The target is the anti-sigma F factor of Oceanobacillus iheyensis.

Target sequence: MKNEMSLAFASVSENEAFARVAVASFITQLDPTMDELTEIKTVVSEAVTNSIIHGYHNEPHHKVYIECVLQDDEIEITIRDEGVGIKDIDEAREPLYTSKPELERSGMGFTIIENFMDSVEVISAPEKGTSVYMTKQLSKSKTVYN

Starting nanobody, numbered sequentially along the chain: QLQLVESGGGLVQAGGSMRLSCAASGTAFLARSGWHRQAPGKQRELVAKILGDRERYDDSVKGRFTISRDNTKNTVYLQMNSLKVEDTAVYYCAARDAFGGNEDYWGQGTQVTVSS

Predicted starting complex, target first:
Amino acid sequence: MKNEMSLAFASVSENEAFARVAVASFITQLDPTMDELTEIKTVVSEAVTNSIIHGYHNEPHHKVYIECVLQDDEIEITIRDEGVGIKDIDEAREPLYTSKPELERSGMGFTIIENFMDSVEVISAPEKGTSVYMTKQLSKSKTVYN
Amino acid sequence: QLQLVESGGGLVQAGGSMRLSCAASGTAFLARSGWHRQAPGKQRELVAKILGDRERYDDSVKGRFTISRDNTKNTVYLQMNSLKVEDTAVYYCAARDAFGGNEDYWGQGTQVTVSS
Repeated sequence: MKNEMSLAFASVSENEAFARVAVASFITQLDPTMDELTEIKTVVSEAVTNSIIHGYHNEPHHKVYIECVLQDDEIEITIRDEGVGIKDIDEAREPLYTSKPELERSGMGFTIIENFMDSVEVISAPEKGTSVYMTKQLSKSKTVYN
Repeated sequence: QLQLVESGGGLVQAGGSMRLSCAASGTAFLARSGWHRQAPGKQRELVAKILGDRERYDDSVKGRFTISRDNTKNTVYLQMNSLKVEDTAVYYCAARDAFGGNEDYWGQGTQVTVSS
């Protein structure tokens, strides 16, 4: 069964805690483990903090957008800002579609996100903002081979 | 303004293959994208979606259909193999612009007809 929610909030640091609690509350309907819940809260905190600090330079009059989709035992989370985008000296690209190695070079905590999520894609462009797309399959649905 | 145009539909025999294309116009940057279908008298249903490197398929098409995306062409594809008569439907492309807000955009659809 599919369920979804979206939220938007001001780019103030207090809302980082609100965001991770809101997402955590929403995903409890899938009965995640405590480790999974903690990992997702950490991921949301890192991504929202990136938008507020790096995207908006702590300017409080912008918005951060979160979408969360639950389907079967998979969680999809999108966190979007309209800030300055992720800087990249590789001028051959206007938008940045990136994976793990370039995320690590950003210095924005994406290593933590990559470690906790099954899939991460970042789409970013100068003065257009950044969208972080993440998925996680809950452990109760994963096949274990040992 | 994101506009989506489907192509590649038509008539095919059961067991055959067909590839649908969905081209986005303008300066859009595709993010979440997918294919839906609607058979006569039925509700529109998800066939496949792609987000990042994650693909999801309806159970009825798993192993037969493959979704893919080419970011340099702003195009989403649906490769349909081992087609069955029950795959007959109008196929719609849906996509989100990564920087265009929270709405999905829809194409006008392309007819796929699988004959026995």

Every structure and outcome here is a computed prediction, not an experimental measurement.

## Round 1: Ala31

Glycine in place of the binder's Ala31, in CDR1, leaves the predicted stability of the complex about the same. Alanine's methyl group rests on target Tyr133, whereas glycine only grazes Tyr133 and Ile123. New backbone hydrogen bonds elsewhere, to target Tyr97 and Arg80, may compensate. The starting nanobody remains the working design.

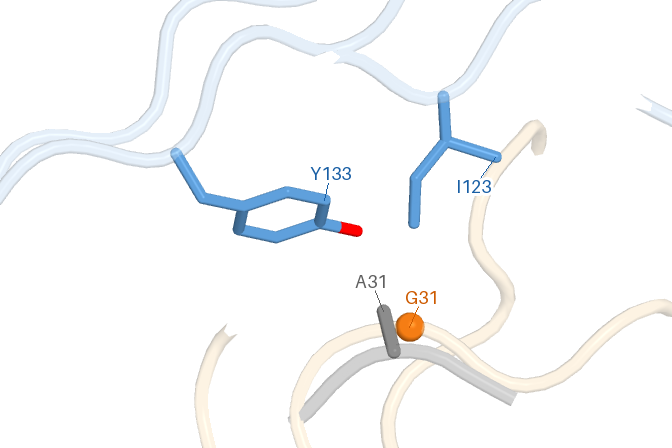
Glycine in place of Ala31 near target Ile123 and Tyr133, with the old side chain gray, the new orange and target residues blue. These views use one predicted model apiece and draw its polar contacts as dashes; only those that persist from model to model count as bonds in the text.

## Round 2: Ala31

With valine in place of Ala31, interaction with the target is predicted to be disfavoured. Valine lies against both Ile123 and Tyr133 of the target, but binder Arg56 loses its salt bridge to target Asp72. The branched side chain may shift how the binder sits. Alanine stays.

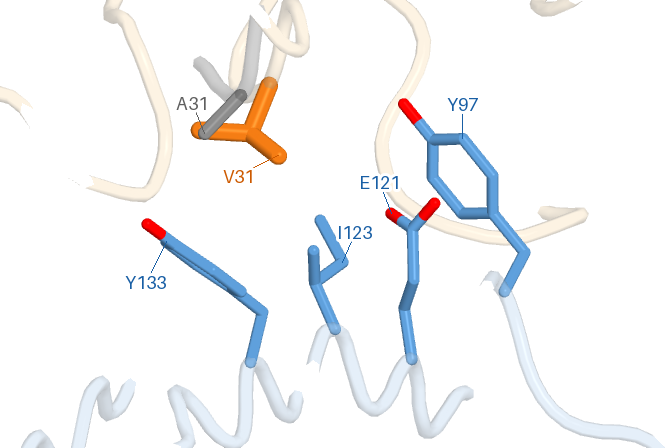
Valine in place of Ala31, with target Tyr97, Glu121, Ile123 and Tyr133.

## Round 3: Phe29, Leu30 and Gly52

Incorporating tyrosine in place of Phe29 and isoleucine in place of Leu30 in CDR1, with alanine in place of Gly52 in CDR2, boosts predicted affinity. Tyr29 keeps the ring's contacts with target Pro95 and Lys128 and adds Tyr97, while position 30 stays peripheral. Ala52 switches a backbone hydrogen bond from target Glu121 to Ser119 and nestles against both, plus Val120 and Tyr133. Fuller packing is a plausible cause, though no single mutation can take the credit. All three are carried forward.

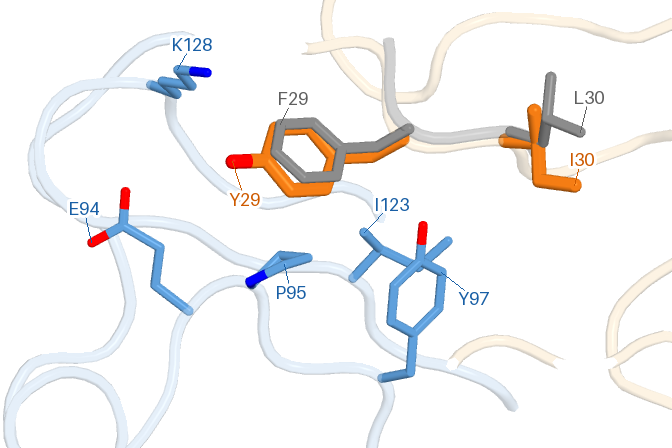
Tyrosine and isoleucine in place of Phe29 and Leu30, with target Pro95, Tyr97 and Lys128.

## Round 4: Tyr29

Compared with the working design, the binder with tryptophan in place of Tyr29 shows little change in predicted affinity. The larger ring still lies on target Pro95 and Tyr97, hydrogen-bonds to the latter, and trades Lys128 for Ile123. Either aromatic seems to suit this patch, and tyrosine stays.

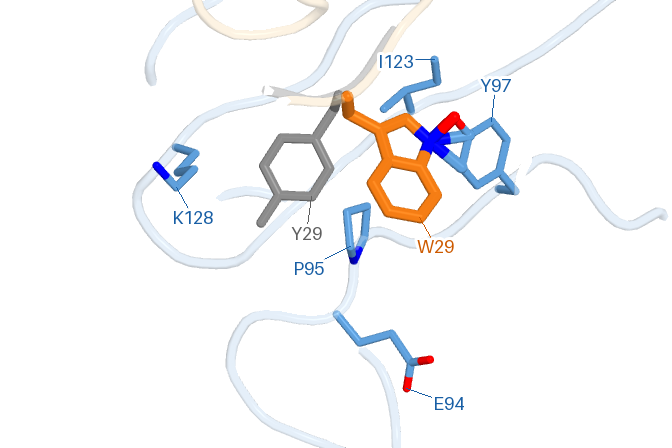
Tryptophan in place of Tyr29, with target Pro95, Tyr97, Ile123 and Lys128.

## Round 5: Ile30, Gly101 and Glu103

Leucine in place of Ile30, with aspartate in place of Gly101 and tyrosine in place of Glu103 in CDR3, is expected to make the binder less potent. Position 30 still only brushes target Tyr97 and Ile123, and neither new CDR3 residue holds a lasting contact. The contacts do not explain the loss, and the set is dropped.

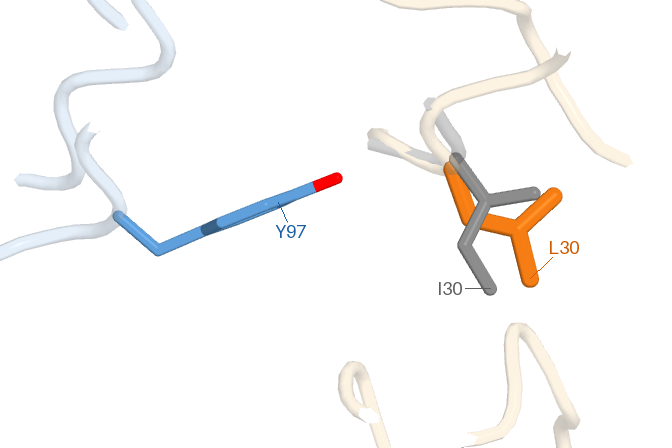
Leucine in place of Ile30, with target Tyr97.

## Round 6: Gly101

As far as predicted binding goes, aspartate in place of Gly101 is neutral on its own. Despite its opposite charge, aspartate merely skims target Arg80, as glycine does, and is not kept. The previous loss therefore probably involves the other two mutations or the combination.

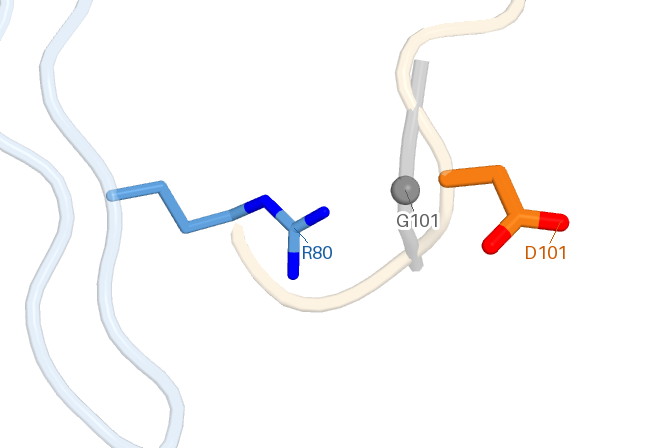
Aspartate in place of Gly101, with target Arg80.

## Round 7: Ile30, Arg56 and Asn102

Tyrosine in place of Ile30, with threonine in place of both Arg56 in CDR2 and Asn102 in CDR3, destabilizes the modelled complex. Tyr30 gains a backbone hydrogen bond to target Tyr97, and Thr102 rests on target Glu67. However, short, uncharged Thr56 gives up salt bridges to target Asp72 and Glu74, a likely cost that this round does not isolate. None is kept.

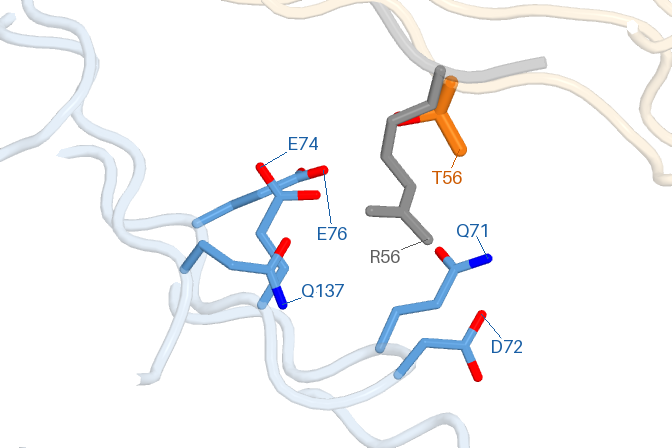
Threonine in place of Arg56, with target Gln71, Asp72 and Glu74.

## Round 8: Lys49

With histidine in place of Lys49 in CDR2, the computed interaction is disfavoured. Lysine's salt bridge to target Glu76 becomes a hydrogen bond. Histidine is shorter and mostly uncharged, so it probably complements this acid less well, even though binder Arg32 now pairs with it. Lysine stays.

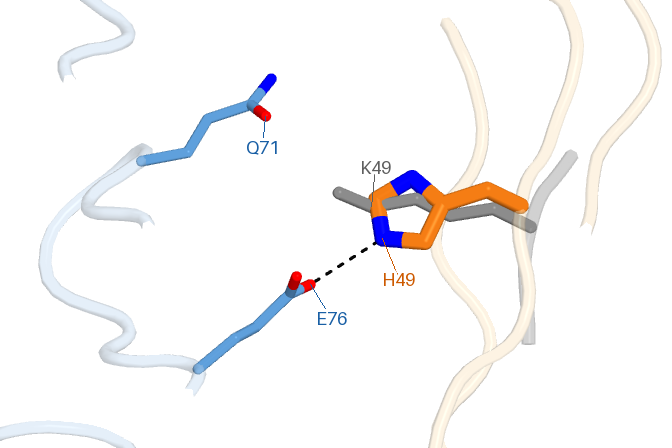
Histidine in place of Lys49, with target Gln71 and Glu76.

## Round 9: Leu51

Incorporating phenylalanine in place of Leu51 in CDR2 raises predicted affinity. Leucine covers target Glu76 and Tyr133, and phenylalanine extends that coverage to Met134 and Thr135. A broad, flat ring seems to fit these strands better. Phe51 joins the working design.

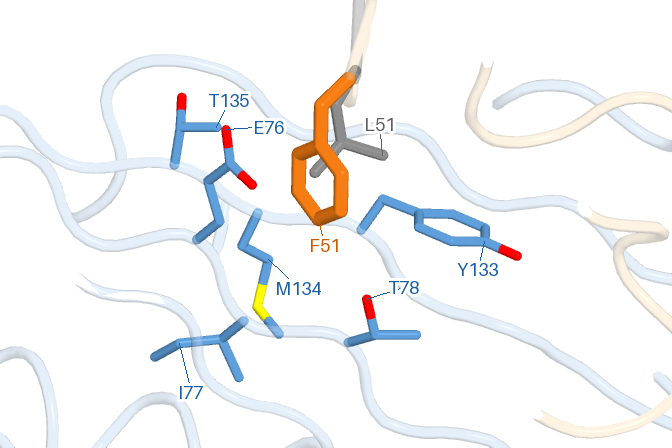
Phenylalanine in place of Leu51, with target Glu76, Tyr133, Met134 and Thr135.

## Round 10: Ala31

Compared with the current working design, the binder with glycine in place of Ala31 shows a slight gain in predicted affinity. It gives up packing against target Tyr133 for glancing contact with Tyr97 and Glu121, which does not explain the gain. Gly31 is carried forward. The same mutation is neutral in round 1, so its effect may depend on the surrounding sequence.

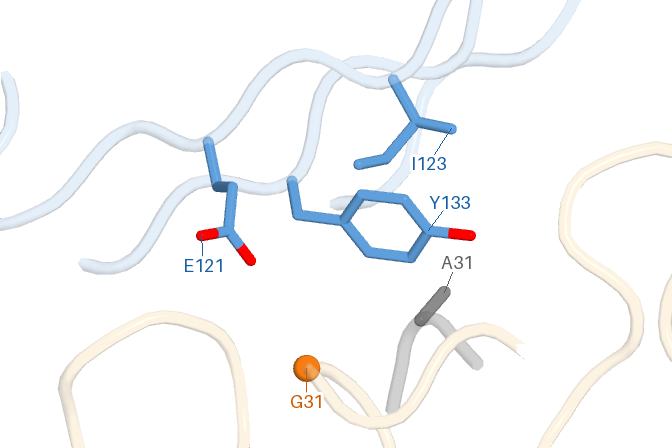
Glycine in place of Ala31, with target Glu121, Ile123 and Tyr133.

## Round 11: Arg56

Lysine in place of Arg56 is expected to leave the binder about equally potent. Lysine loses target Gln71 and Asp72 but keeps the salt bridge to Glu74 and adds a hydrogen bond to Gln137. Positive charge may matter more here than the exact side chain. Arginine stays.

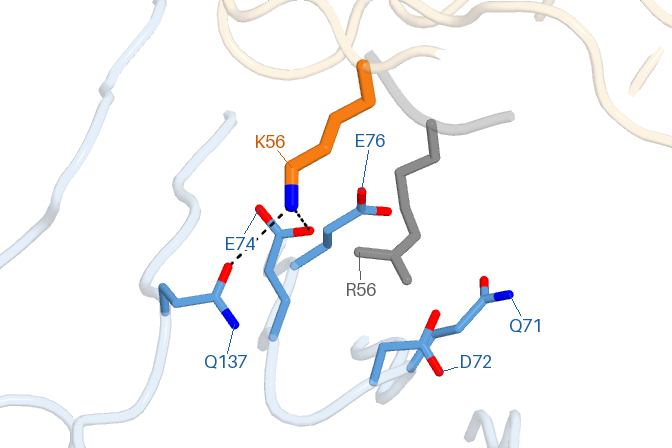
Lysine in place of Arg56, with target Asp72, Glu74 and Gln137.

## Round 12: Arg32

For predicted binding, threonine in place of Arg32 in CDR1 is neutral. The salt bridge to target Glu67 disappears, while contact with target Tyr133 persists. Binder Arg96 also pairs with that glutamate, which may make the lost bridge dispensable. The working design keeps Arg32.

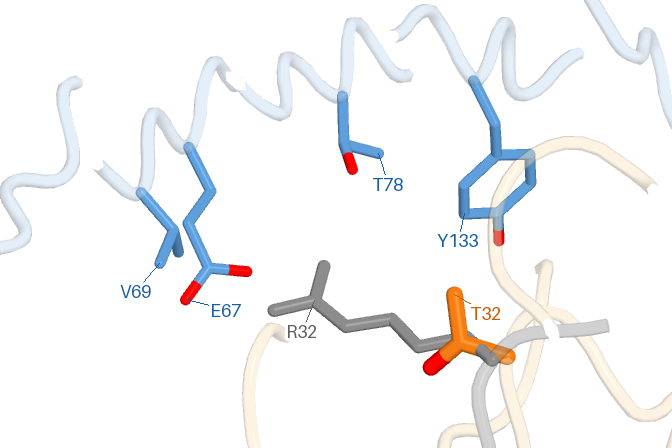
Threonine in place of Arg32, with target Glu67 and Tyr133.

## Round 13: Tyr29, Lys49 and Arg56

Leucine in place of Tyr29, histidine in place of Lys49 and tyrosine in place of Arg56 greatly destabilize the modelled complex. By now Tyr29 lies against target Tyr97, Glu121, Ile123 and Tyr133 and hydrogen-bonds to Glu121, whereas leucine reaches only Leu96 and Ile123. His49 and Tyr56 form hydrogen bonds but forfeit the salt bridges to target Glu76, Asp72 and Glu74. These losses probably add up, and all three mutations are discarded.

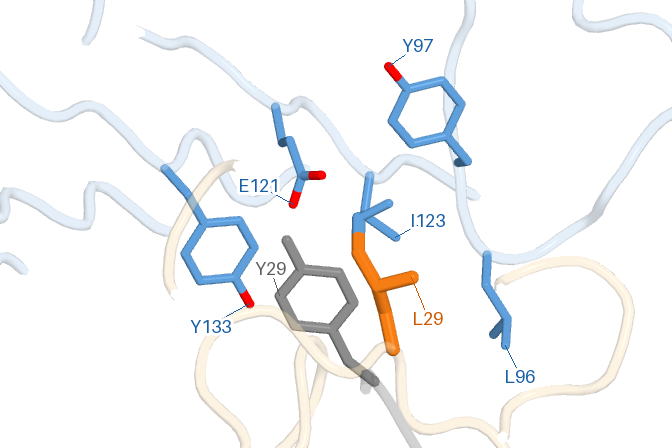
Leucine in place of Tyr29, with target Leu96, Tyr97, Glu121, Ile123 and Tyr133.

## Round 14: Asn102

With aspartate in place of Asn102, the predicted interaction is essentially unaffected. Asparagine's hydrogen bond to target Glu67 is lost, and aspartate only brushes target Ser6. That bond appears to contribute little. Asparagine stays.

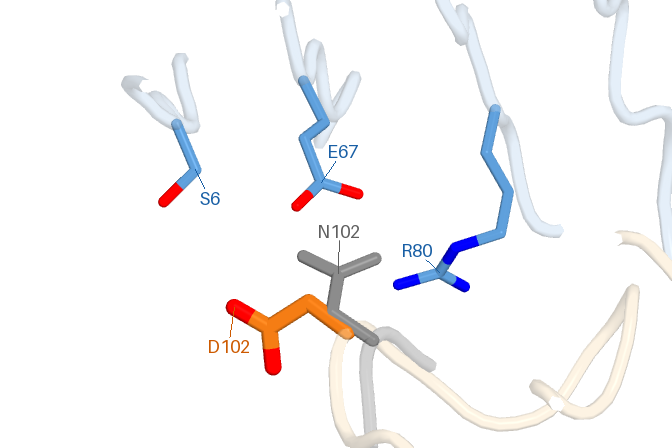
Aspartate in place of Asn102, with target Ser6, Glu67 and Arg80.

## Round 15: Phe51

Putting leucine back in place of Phe51 reduces predicted affinity. Contacts with target Glu76 and Tyr133 survive, but those with Met134 and Thr135 go. This mirrors round 9 and supports the inference that the ring's wider coverage matters. Phenylalanine stays.

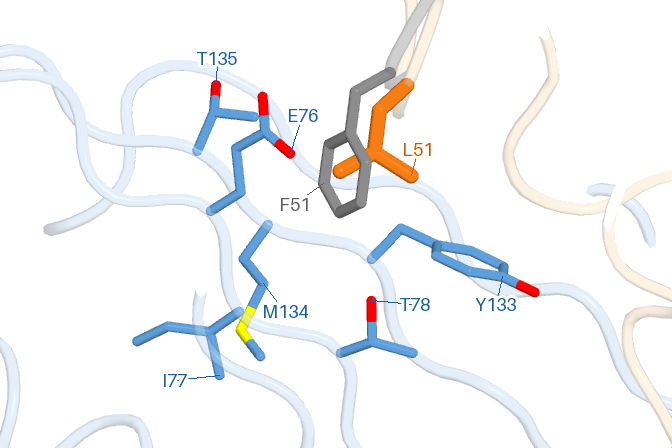
Leucine in place of Phe51, with target Glu76, Tyr133, Met134 and Thr135.

## Round 16: Tyr29, Ala52 and Arg96

Compared with the working design, the binder with valine in place of Tyr29, lysine in place of Ala52 and lysine in place of Arg96 in CDR3 shows a large loss of predicted affinity. Its placement on the target is too uncertain to read new contacts. The mutations remove a well-packed ring, may crowd the spot where Ala52 skims target Ser119, Glu121 and Tyr133, and alter a salt-bridge partner of target Glu67. Any could contribute, and none is kept.

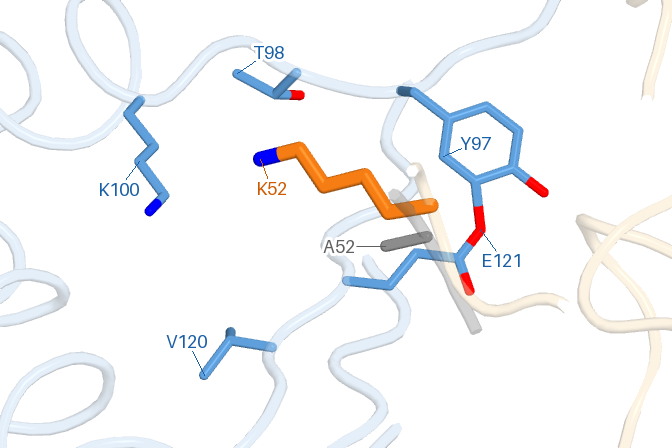
Lysine in place of Ala52, with the old binder laid onto the new pose near target Tyr97, Val120 and Glu121.

## What the target wants

The best design is the one from round 10, with Tyr29, Ile30, Gly31, Phe51 and Ala52. It is predicted to bind far better than the starting nanobody, with a confidently modelled interface.

Final sequence: QLQLVESGGGLVQAGGSMRLSCAASGTAYIGRSGWHRQAPGKQRELVAKIFADRERYDDSVKGRFTISRDNTKNTVYLQMNSLKVEDTAVYYCAARDAFGGNEDYWGQGTQVTVSS

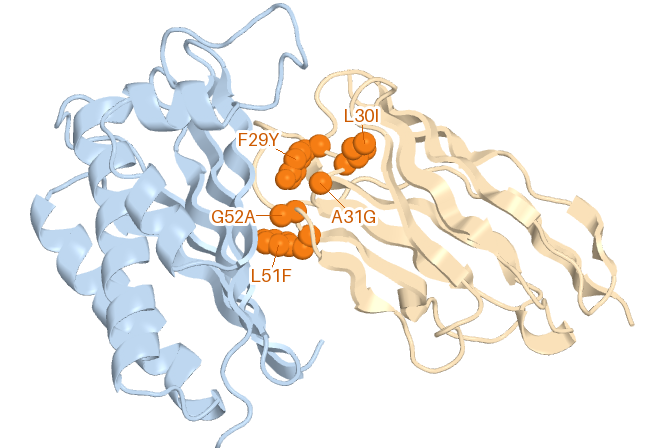
The final complex, with the target pale blue, the binder pale orange and side chains that differ from the start as orange spheres.

The predictions favour aromatic rings spread over the target's strands and a neighbouring loop. Binder position 51 prefers phenylalanine to leucine, and position 29 accepts tyrosine or tryptophan. Binder Phe99, never varied, covers target Ile123 to Ala125 and Lys128.

They also favour positive charge facing the target's acidic Asp72, Glu74 and Glu76: lysine at binder position 49, and arginine or lysine at 56. Binder Arg54, Arg69 and Arg96 add salt bridges, though none is tested alone. Small residues suit positions 31 and 52, with the evidence for Ala52 coming only from combined mutations. Positions 32, 101 and 102 each tolerate the single mutation tried.

The predictions argue against valine at 31, histidine at 49 and leucine at 51. Less directly, they warn against removing the ring at 29, removing the charge at 56 or placing a long, charged side chain at 52.